Mutating a minibinder against a Halorussus DUF7344 protein

The target is a DUF7344 domain-containing protein from Halorussus: MSDDDFPEDKGELRGVVENDSSIVDRSPSVTADLNTVFSLLSNEHCRYLLYYLVTKEGEVAEIDDAVKGVSKYKAAGEETDKQVNREKVRIELHHSLLPKLRDAEVIDYDQRHGTIRFTGDSALVEWVDHAQHEEVE

The starting binder is: SAARRRRRESERLLEEYIHLAAYIRKDMANNAGSPGGRKIAILILRFMLRALSAQKDKTPEVRRAMRDLRKFIRELEAQ

The predicted pose of the binder on its target:
């Protein structure tokens, strides 16, 4: 346990808590809407989409590539190597995941051109990275 | 006044945390709690607990919420 990971309340932007463990050297520091964070990260496939999108931060991502990315995370999470149905993933992206992220204002997506841009703030990125560390790494 | 505004902000934060914890509890019960989803819930609940713990003059309501959060976190960790 490190005493300096959360030495102060301090960082209203760095986190309002301290003395957390070495679990993370910092809680996410920018105030995020925790309802949004939980809503997005509690859904397994939504997490996979966000894991992919943060690798494309600042860039435009193709929806077809996002389908592949989500499918790869889903396959890696399966313990039985079950075949991942990419068409079901594509349907879920169009009908559930992308609308959810758009409504949360963490992406801009252009369904006609098949492109996505991640627009989440740094607080969300920190939560996504933290979740990925706990789940995949 | 600044003190009154600060108190109102603290009360709003507490209400938001109570509502979110209740939502998380309902979601975990309905979804049978995937291991990944449970870990996310614990992370958020721990953040909320730490945020409440950082308050200097804790009201009885804050202290009760902290006890409820600790209990909920332990329930999730035991699964």
């Amino acid at each position: 346990m490190s005493d300096d990971d959360f030495p102060e309340d301090k960082g209203e932007l760095r986190g309002v808590v301290e003395n957390d463990s070495s679990i993370v050297d910092r809680s996410p520091s920018v105030t995020a809407d925790l309802n949004t964070v939980f809503s997005l990260l509690s859904n397994e496939h939504c997490r996979y989409l966000l894991y992919y999108l943060v690798t494309k931060e600042g860039e435009v991502a193709e929806i077809d590539d996002a389908v592949k990315g989500v499918s790869k995370y889903k396959a890696a999470g399966e313990e039985t190597d079950k075949q991942v149905n990419r068409e079901k993933v594509r349907i879920e992206l169009h009908h559930s995941l992308l609308p959810k992220l758009r409504d949360a204002e963490v992406i801009d997506y252009d369904q006609r051109h098949g492109t996505i841009r991640f627009t989440g703030d740094s607080a969300l990125v920190e939560w996504v990275d933290h979740a990925q560390h706990e789940e995949v790494e | 006044s600044a003190a009154r505004r600060r108190r109102r902000e603290s009360e709003r934060l507490l209400e938001e945390y109570i509502h979110l914890a209740a939502y998380i509890r309902k979601d975990m019960a309905n979804n049978a709690g995937s291991p990944g989803g449970r870990k996310i819930a614990i992370l958020i609940l721990r953040f909320m607990l730490r945020a409440l713990s950082a308050q200097k003059d804790k009201t009885p309501e804050v202290r009760r919420a902290m006890r409820d959060l600790r209990k909920f976190i332990r329930e999730l960790e035991a699964q």

All structures and binding outcomes here come from computation, and none has been measured.

Does M28W+M48Q+R50Q make the binder hold the target better? No, predicted binding is far worse. Originally, binder M28 rests on target F38, M48 on target L34, and R50 on target V17 and D20, forming a salt bridge with the latter. None of the replacements keeps a steady contact, and the binder shifts. Losing both hydrophobic packing and a charge pair probably explains the drop. The starting design remains the baseline.

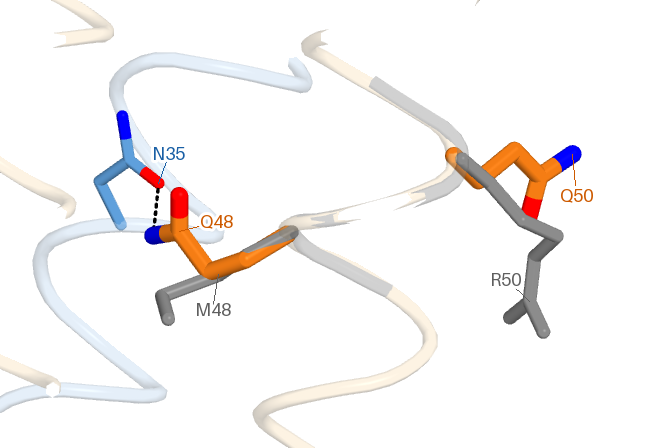
R50Q and M48Q near target N35, poses overlaid, with old side chains gray, new ones orange and target residues blue. Each close-up shows one of several predicted models, with close polar atoms joined by dashes; the text counts only contacts that most of the models share.

Gain, loss or no change from Y23K+I44V? A predicted gain. Binder K23 gives up the tyrosine's contact with target F38, while the shorter V44 keeps target W127 but leaves V37 and F38. The pose shifts, and these lost contacts do not explain the improvement. Both mutations enter the baseline.

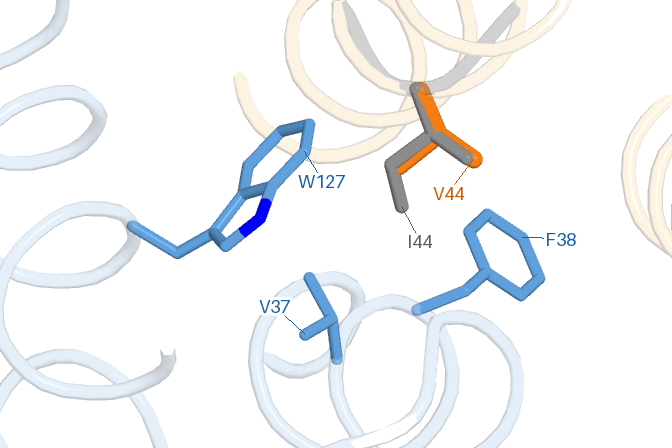
I44V beside target V37, F38 and W127, poses overlaid.

How does I24V+G36D change affinity? It is predicted to fall sharply, so the baseline stays. Binder I24 lies against target F38, and G36 grazes target R47. The variant cannot be placed reliably. Valine may reach the aromatic ring less well, or aspartate may crowd a spot where glycine fits.

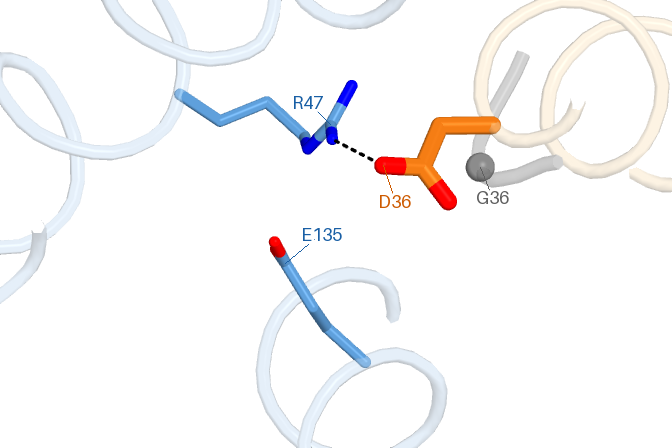
G36D with target R47 and E135.

What does L20T+D27E+A41E do to binding? It severely impairs modelled binding and is dropped. In the baseline, binder L20 covers target L34 and N35, while binder D27 meets target F38 and A41 just brushes it. No dependable pose emerges, but adding polarity and charge around this hydrophobic patch is a plausible cost.

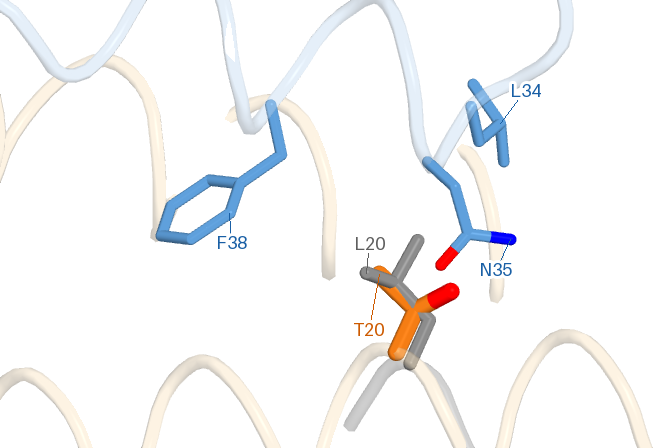
L20T laid onto the earlier pose, with target L34, N35 and F38.

Does G36D+I40H sacrifice binding strength? Yes, much of the predicted strength goes, and the baseline holds. Binder I40 nestles among target L41, R47 and A131, with binder G36 at the edge of that arginine. The variant's placement is uncertain. A polar ring may suit the isoleucine's niche poorly, though G36D could also be responsible.

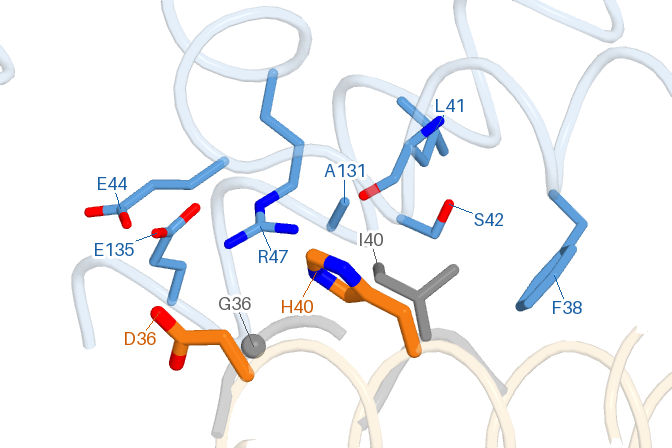
I40H and G36D laid onto the earlier pose, around target L41, R47 and A131.

Does L13I+G36E+A51M+K56Y improve binding? No, computed binding is much weaker, and nothing is kept. Binder positions 13 and 56 stay out of steady contact, M51 only skims target E126, and E36 loses glycine's light touch on target R47. As the pose shifts, binder L20 leaves target N35 and binder D27 leaves target F38. An acidic side chain at 36 is again a suspect, though never tested alone.

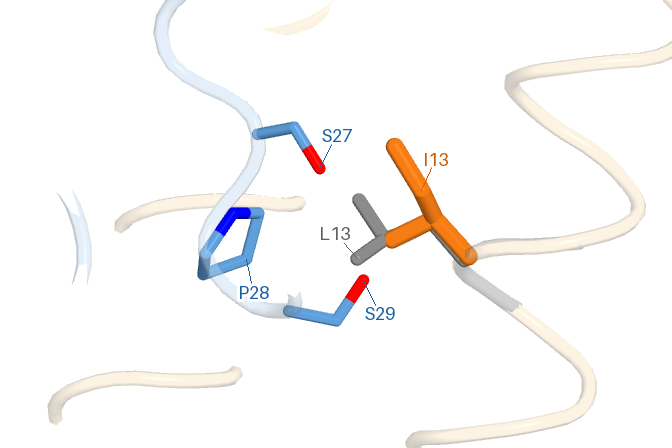
L13I near target S27, P28 and S29, poses overlaid.

Gain, loss or no change from L20I+I40N? A large predicted loss, leaving the baseline as it is. The binder adopts a different pose, with position 20 moving from target L34 and N35 to F38. Binder N40 trades packing against target L41, R47 and A131 for a hydrogen bond to that arginine, probably poor compensation for buried hydrophobic surface.

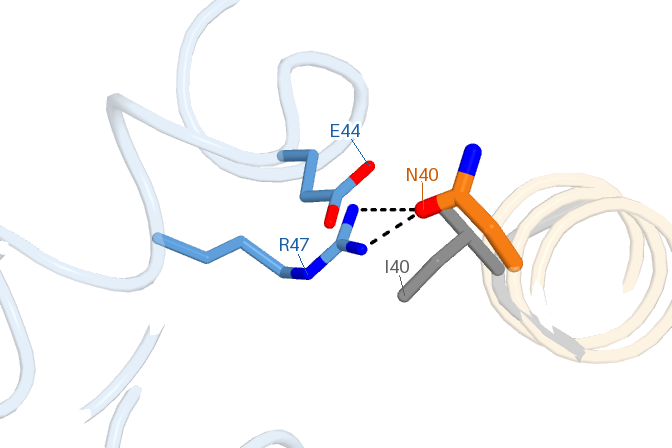
I40N with target E44 and R47, poses overlaid.

How does L43M+A51R+D68E+F72M change affinity? Expected affinity stays about the same, and the variant is not adopted. Binder position 43 keeps target H130 and exchanges E134 for W127. Binder R51 grazes target T31, while the third-helix mutations make no lasting contact. The first helix gains contacts, including a hydrogen bond from E16 to the backbone of target L34, but binder Y17 leaves that leucine. These exchanges may cancel out.

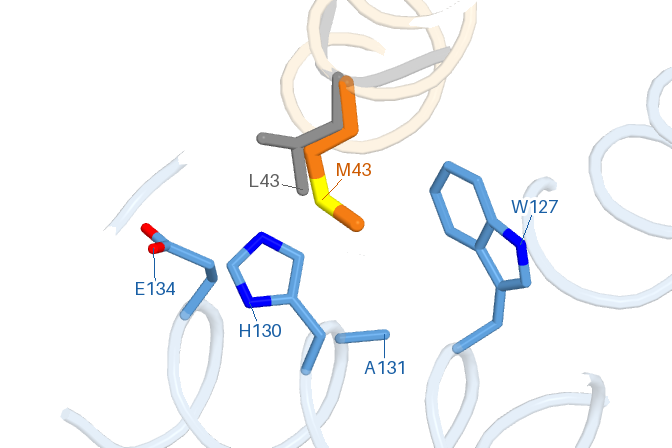
L43M among target W127, H130, A131 and E134, poses overlaid.

What does Y17L+D27V+G37L+L43M do to binding? It enhances predicted binding, and all four mutations join the baseline. Binder position 17 moves from target L34 to T31, which also gains a hydrogen bond from binder E16. V27 replaces an acid against target F38, L37 reaches target F38 and S42 where glycine offers little, and M43 lies along target W127, H130 and A131. Better nonpolar coverage of the aromatic rings probably helps, though no single mutation can be credited.

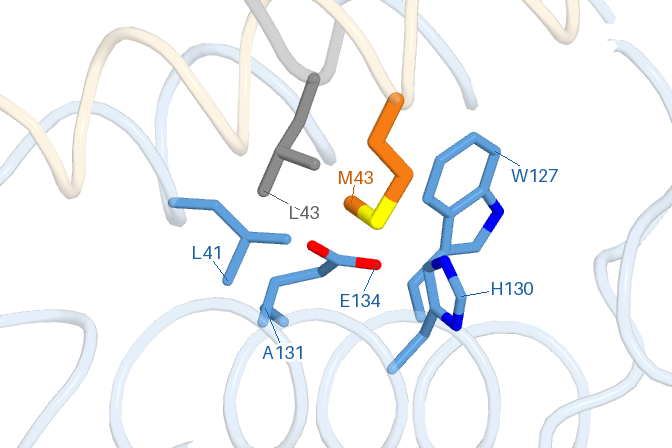
L43M with target L41, W127, H130, A131 and E134.

Does L37D+K39E+A41L+L49M sacrifice binding strength? Yes, modelled strength falls steeply, and the variant is discarded. In a different pose, binder D37 leaves target F38 and S42 for a salt bridge with R47 and a hydrogen bond to the E44 backbone. Binder E39 loses lysine's hydrogen bond to the backbone of target E134 and may repel that acid. Binder L41 takes over target F38 and S42, apparently without making up the loss, and binder M49 has no steady partner.

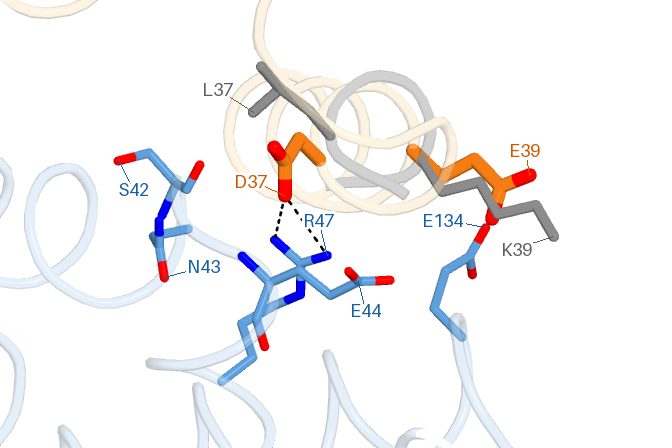
L37D and K39E near target S42, E44, R47 and E134, poses overlaid.

Does L17F+F47L+R50H make the binder bind better? No, it is predicted to bind far worse, so the baseline stands. Binder F17 leaves target T31 and only brushes L34, and binder E16 loses its hold on that threonine too. Binder L47 keeps target W127 but swaps L34 for P28 and V30, while binder H50 finds target V16. Loosening the first helix may outweigh the new contacts.

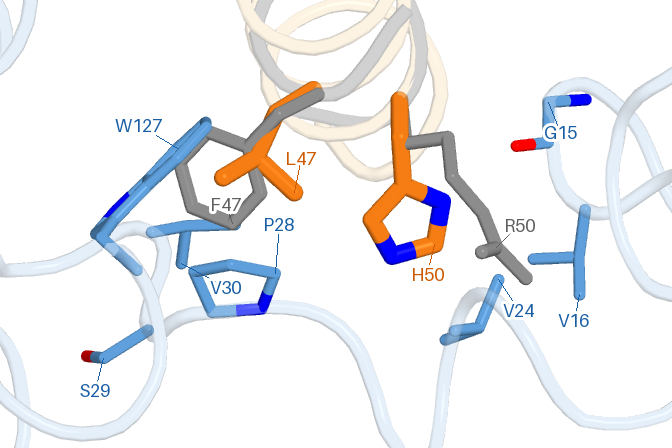
F47L and R50H with target V16, P28, V30 and W127, poses overlaid.

Gain, loss or no change from E16D+L20Y+I24L+V44I? A heavy computed loss, so none is retained. The shorter binder D16 loses the hydrogen bond to target T31, and Y20 keeps target N35 but releases L34. Binder L24 still meets target F38, and I44 adds target V37 to W127. The first-helix losses may matter, as may binder I40 slipping off target F38.

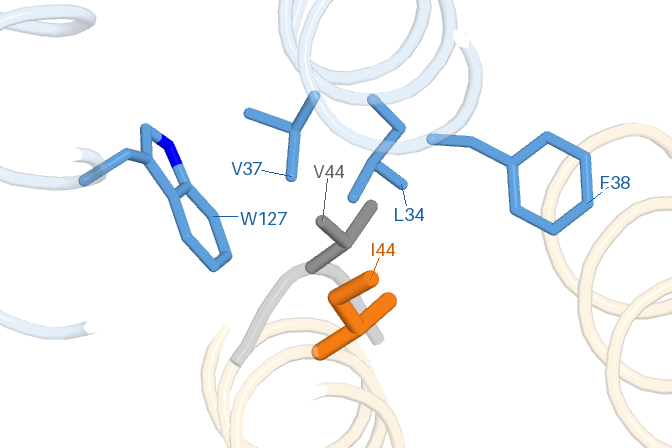
V44I beside target L34, V37, F38 and W127.

How does F47I+R70F change affinity? It greatly lowers predicted affinity, and the baseline is unchanged. Binder I47 keeps target W127 but trades L34 for V24. Binder F70 draws the third helix into contact with target E12, L13 and V16, while binder I40 loses target F38. Contacts near the target's N-terminus seem a poor substitute for the central hydrophobic patch.

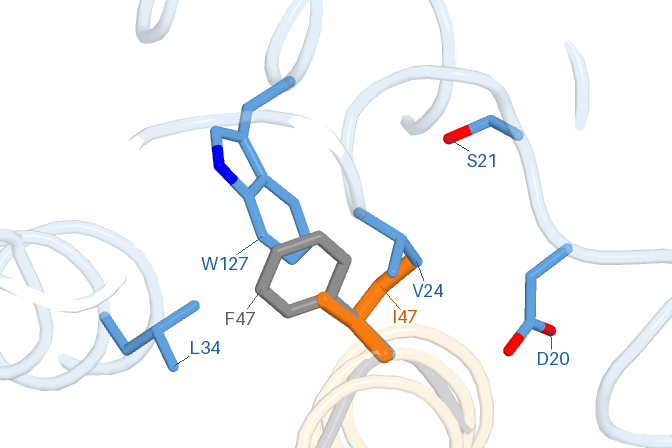
F47I near target V24, L34 and W127, poses overlaid.

What does V27F+V44F do to binding? It leaves modelled binding roughly unchanged, and the valines stay. Binder F27 adds target S42 to F38, and binder F44 spreads beyond target W127 to L34, V37, F38 and L41. However, binder E16 loses its hydrogen bond to target T31, and binder L37 leaves target F38. Large rings appear to fit, at their neighbours' expense.

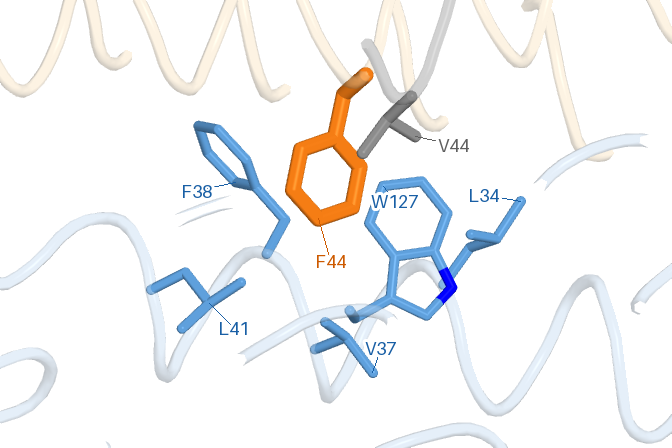
V44F among target L34, V37, F38, L41 and W127.

Does K39I+I40V+F47E sacrifice binding strength? No, predicted strength improves, making this the baseline. Binder I39 gives up a backbone hydrogen bond but lies against target E134 and E135. The smaller V40 retains target F38 and L41 while releasing R47 and A131, and binder V44 now reaches target F38. Binder E47 preserves the contacts with target L34 and W127, presumably through its methylene groups. Together, the mutations may let the helix settle more snugly.

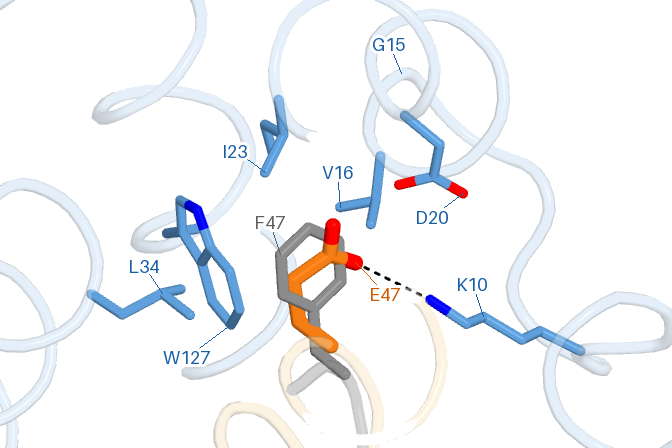
F47E with target L34 and W127, plus K10, V16 and D20.

Does V40T+V44S strengthen binding? No, expected binding is far weaker, and both valines remain. Binder T40 still touches target F38 and L41, but binder S44 only skims target L34, F38 and W127, which valine contacts firmly. Binder I39 also loses target E135. Hydroxyl groups are costly to bury without hydrogen-bond partners, which probably compounds the looser fit.

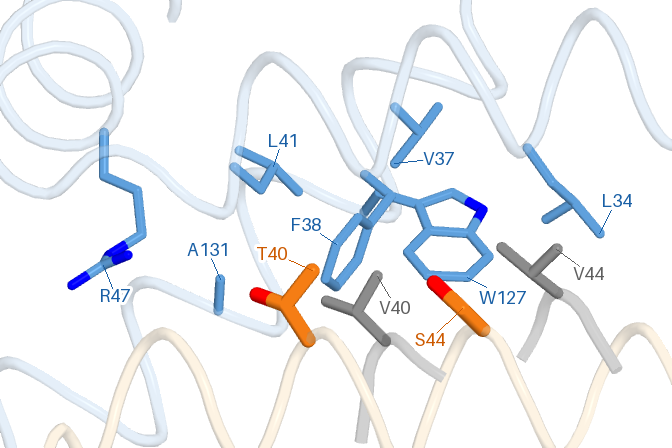
V40T and V44S against target L34, F38, L41 and W127, poses overlaid.

Gain, loss or no change from L13V+E16K+R63Q+R70H? Essentially no predicted change, so the baseline is kept. Binder position 13 goes from grazing target T31 to resting on S27. Binder K16 loses the hydrogen bond to target T31 but still leans on it, suggesting that the bond is dispensable. Binder positions 63 and 70 have no steady contact before or after.

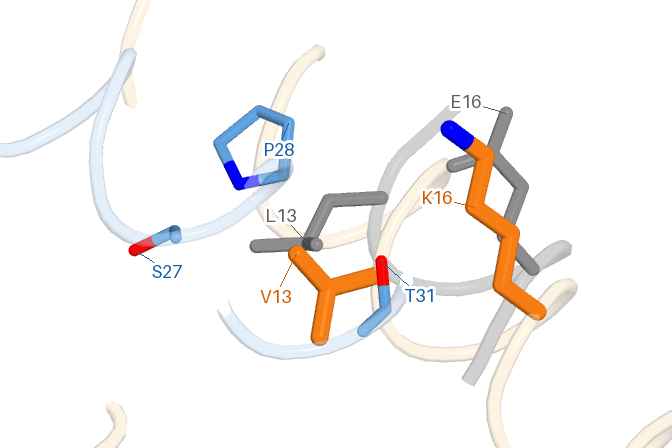
E16K and L13V near target S27, P28 and T31, poses overlaid.

The best design overall carries Y17L+Y23K+D27V+G37L+K39I+I40V+L43M+I44V+F47E and is predicted to bind far better than the start: SAARRRRRESERLLEELIHLAAKIRKVMANNAGSPGLRIVAIMVLREMLRALSAQKDKTPEVRRAMRDLRKFIRELEAQ

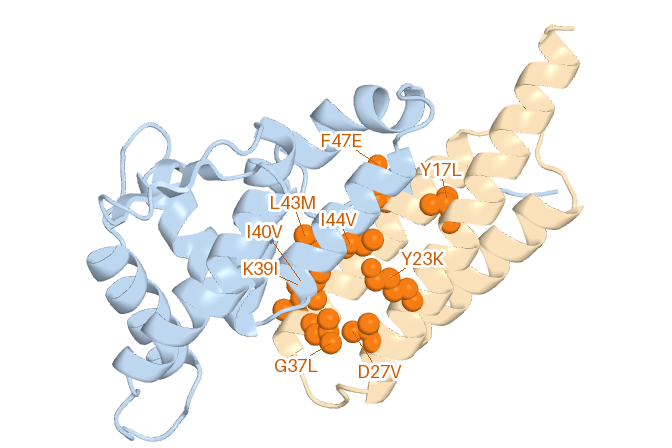
The final complex, with the target pale blue, the binder pale orange and side chains that differ from the start as orange spheres.

What does this target want from a binder? The predictions favor nonpolar cover over target L34, F38, L41 and W127. The binder's first helix supplies aliphatic L20, I24 and V27, and its second supplies L37, V40, M43 and V44. Valine suffices at 40 and 44, although phenylalanine is tolerated at 27 and 44 together. At the edges, binder E16 and L17 meet target T31, binder I39 meets target E134 and E135, and binder E47 spans target L34 and W127 without needing a ring.

The predictions disfavor variants with polar side chains at binder positions 20, 40 or 44, acids at 36 or 37, or branched aliphatic residues at 47 that let go of target L34. Since every variant combines mutations, these preferences remain inferences, but they suggest preserving the central hydrophobic fit before adding peripheral contacts or salt bridges.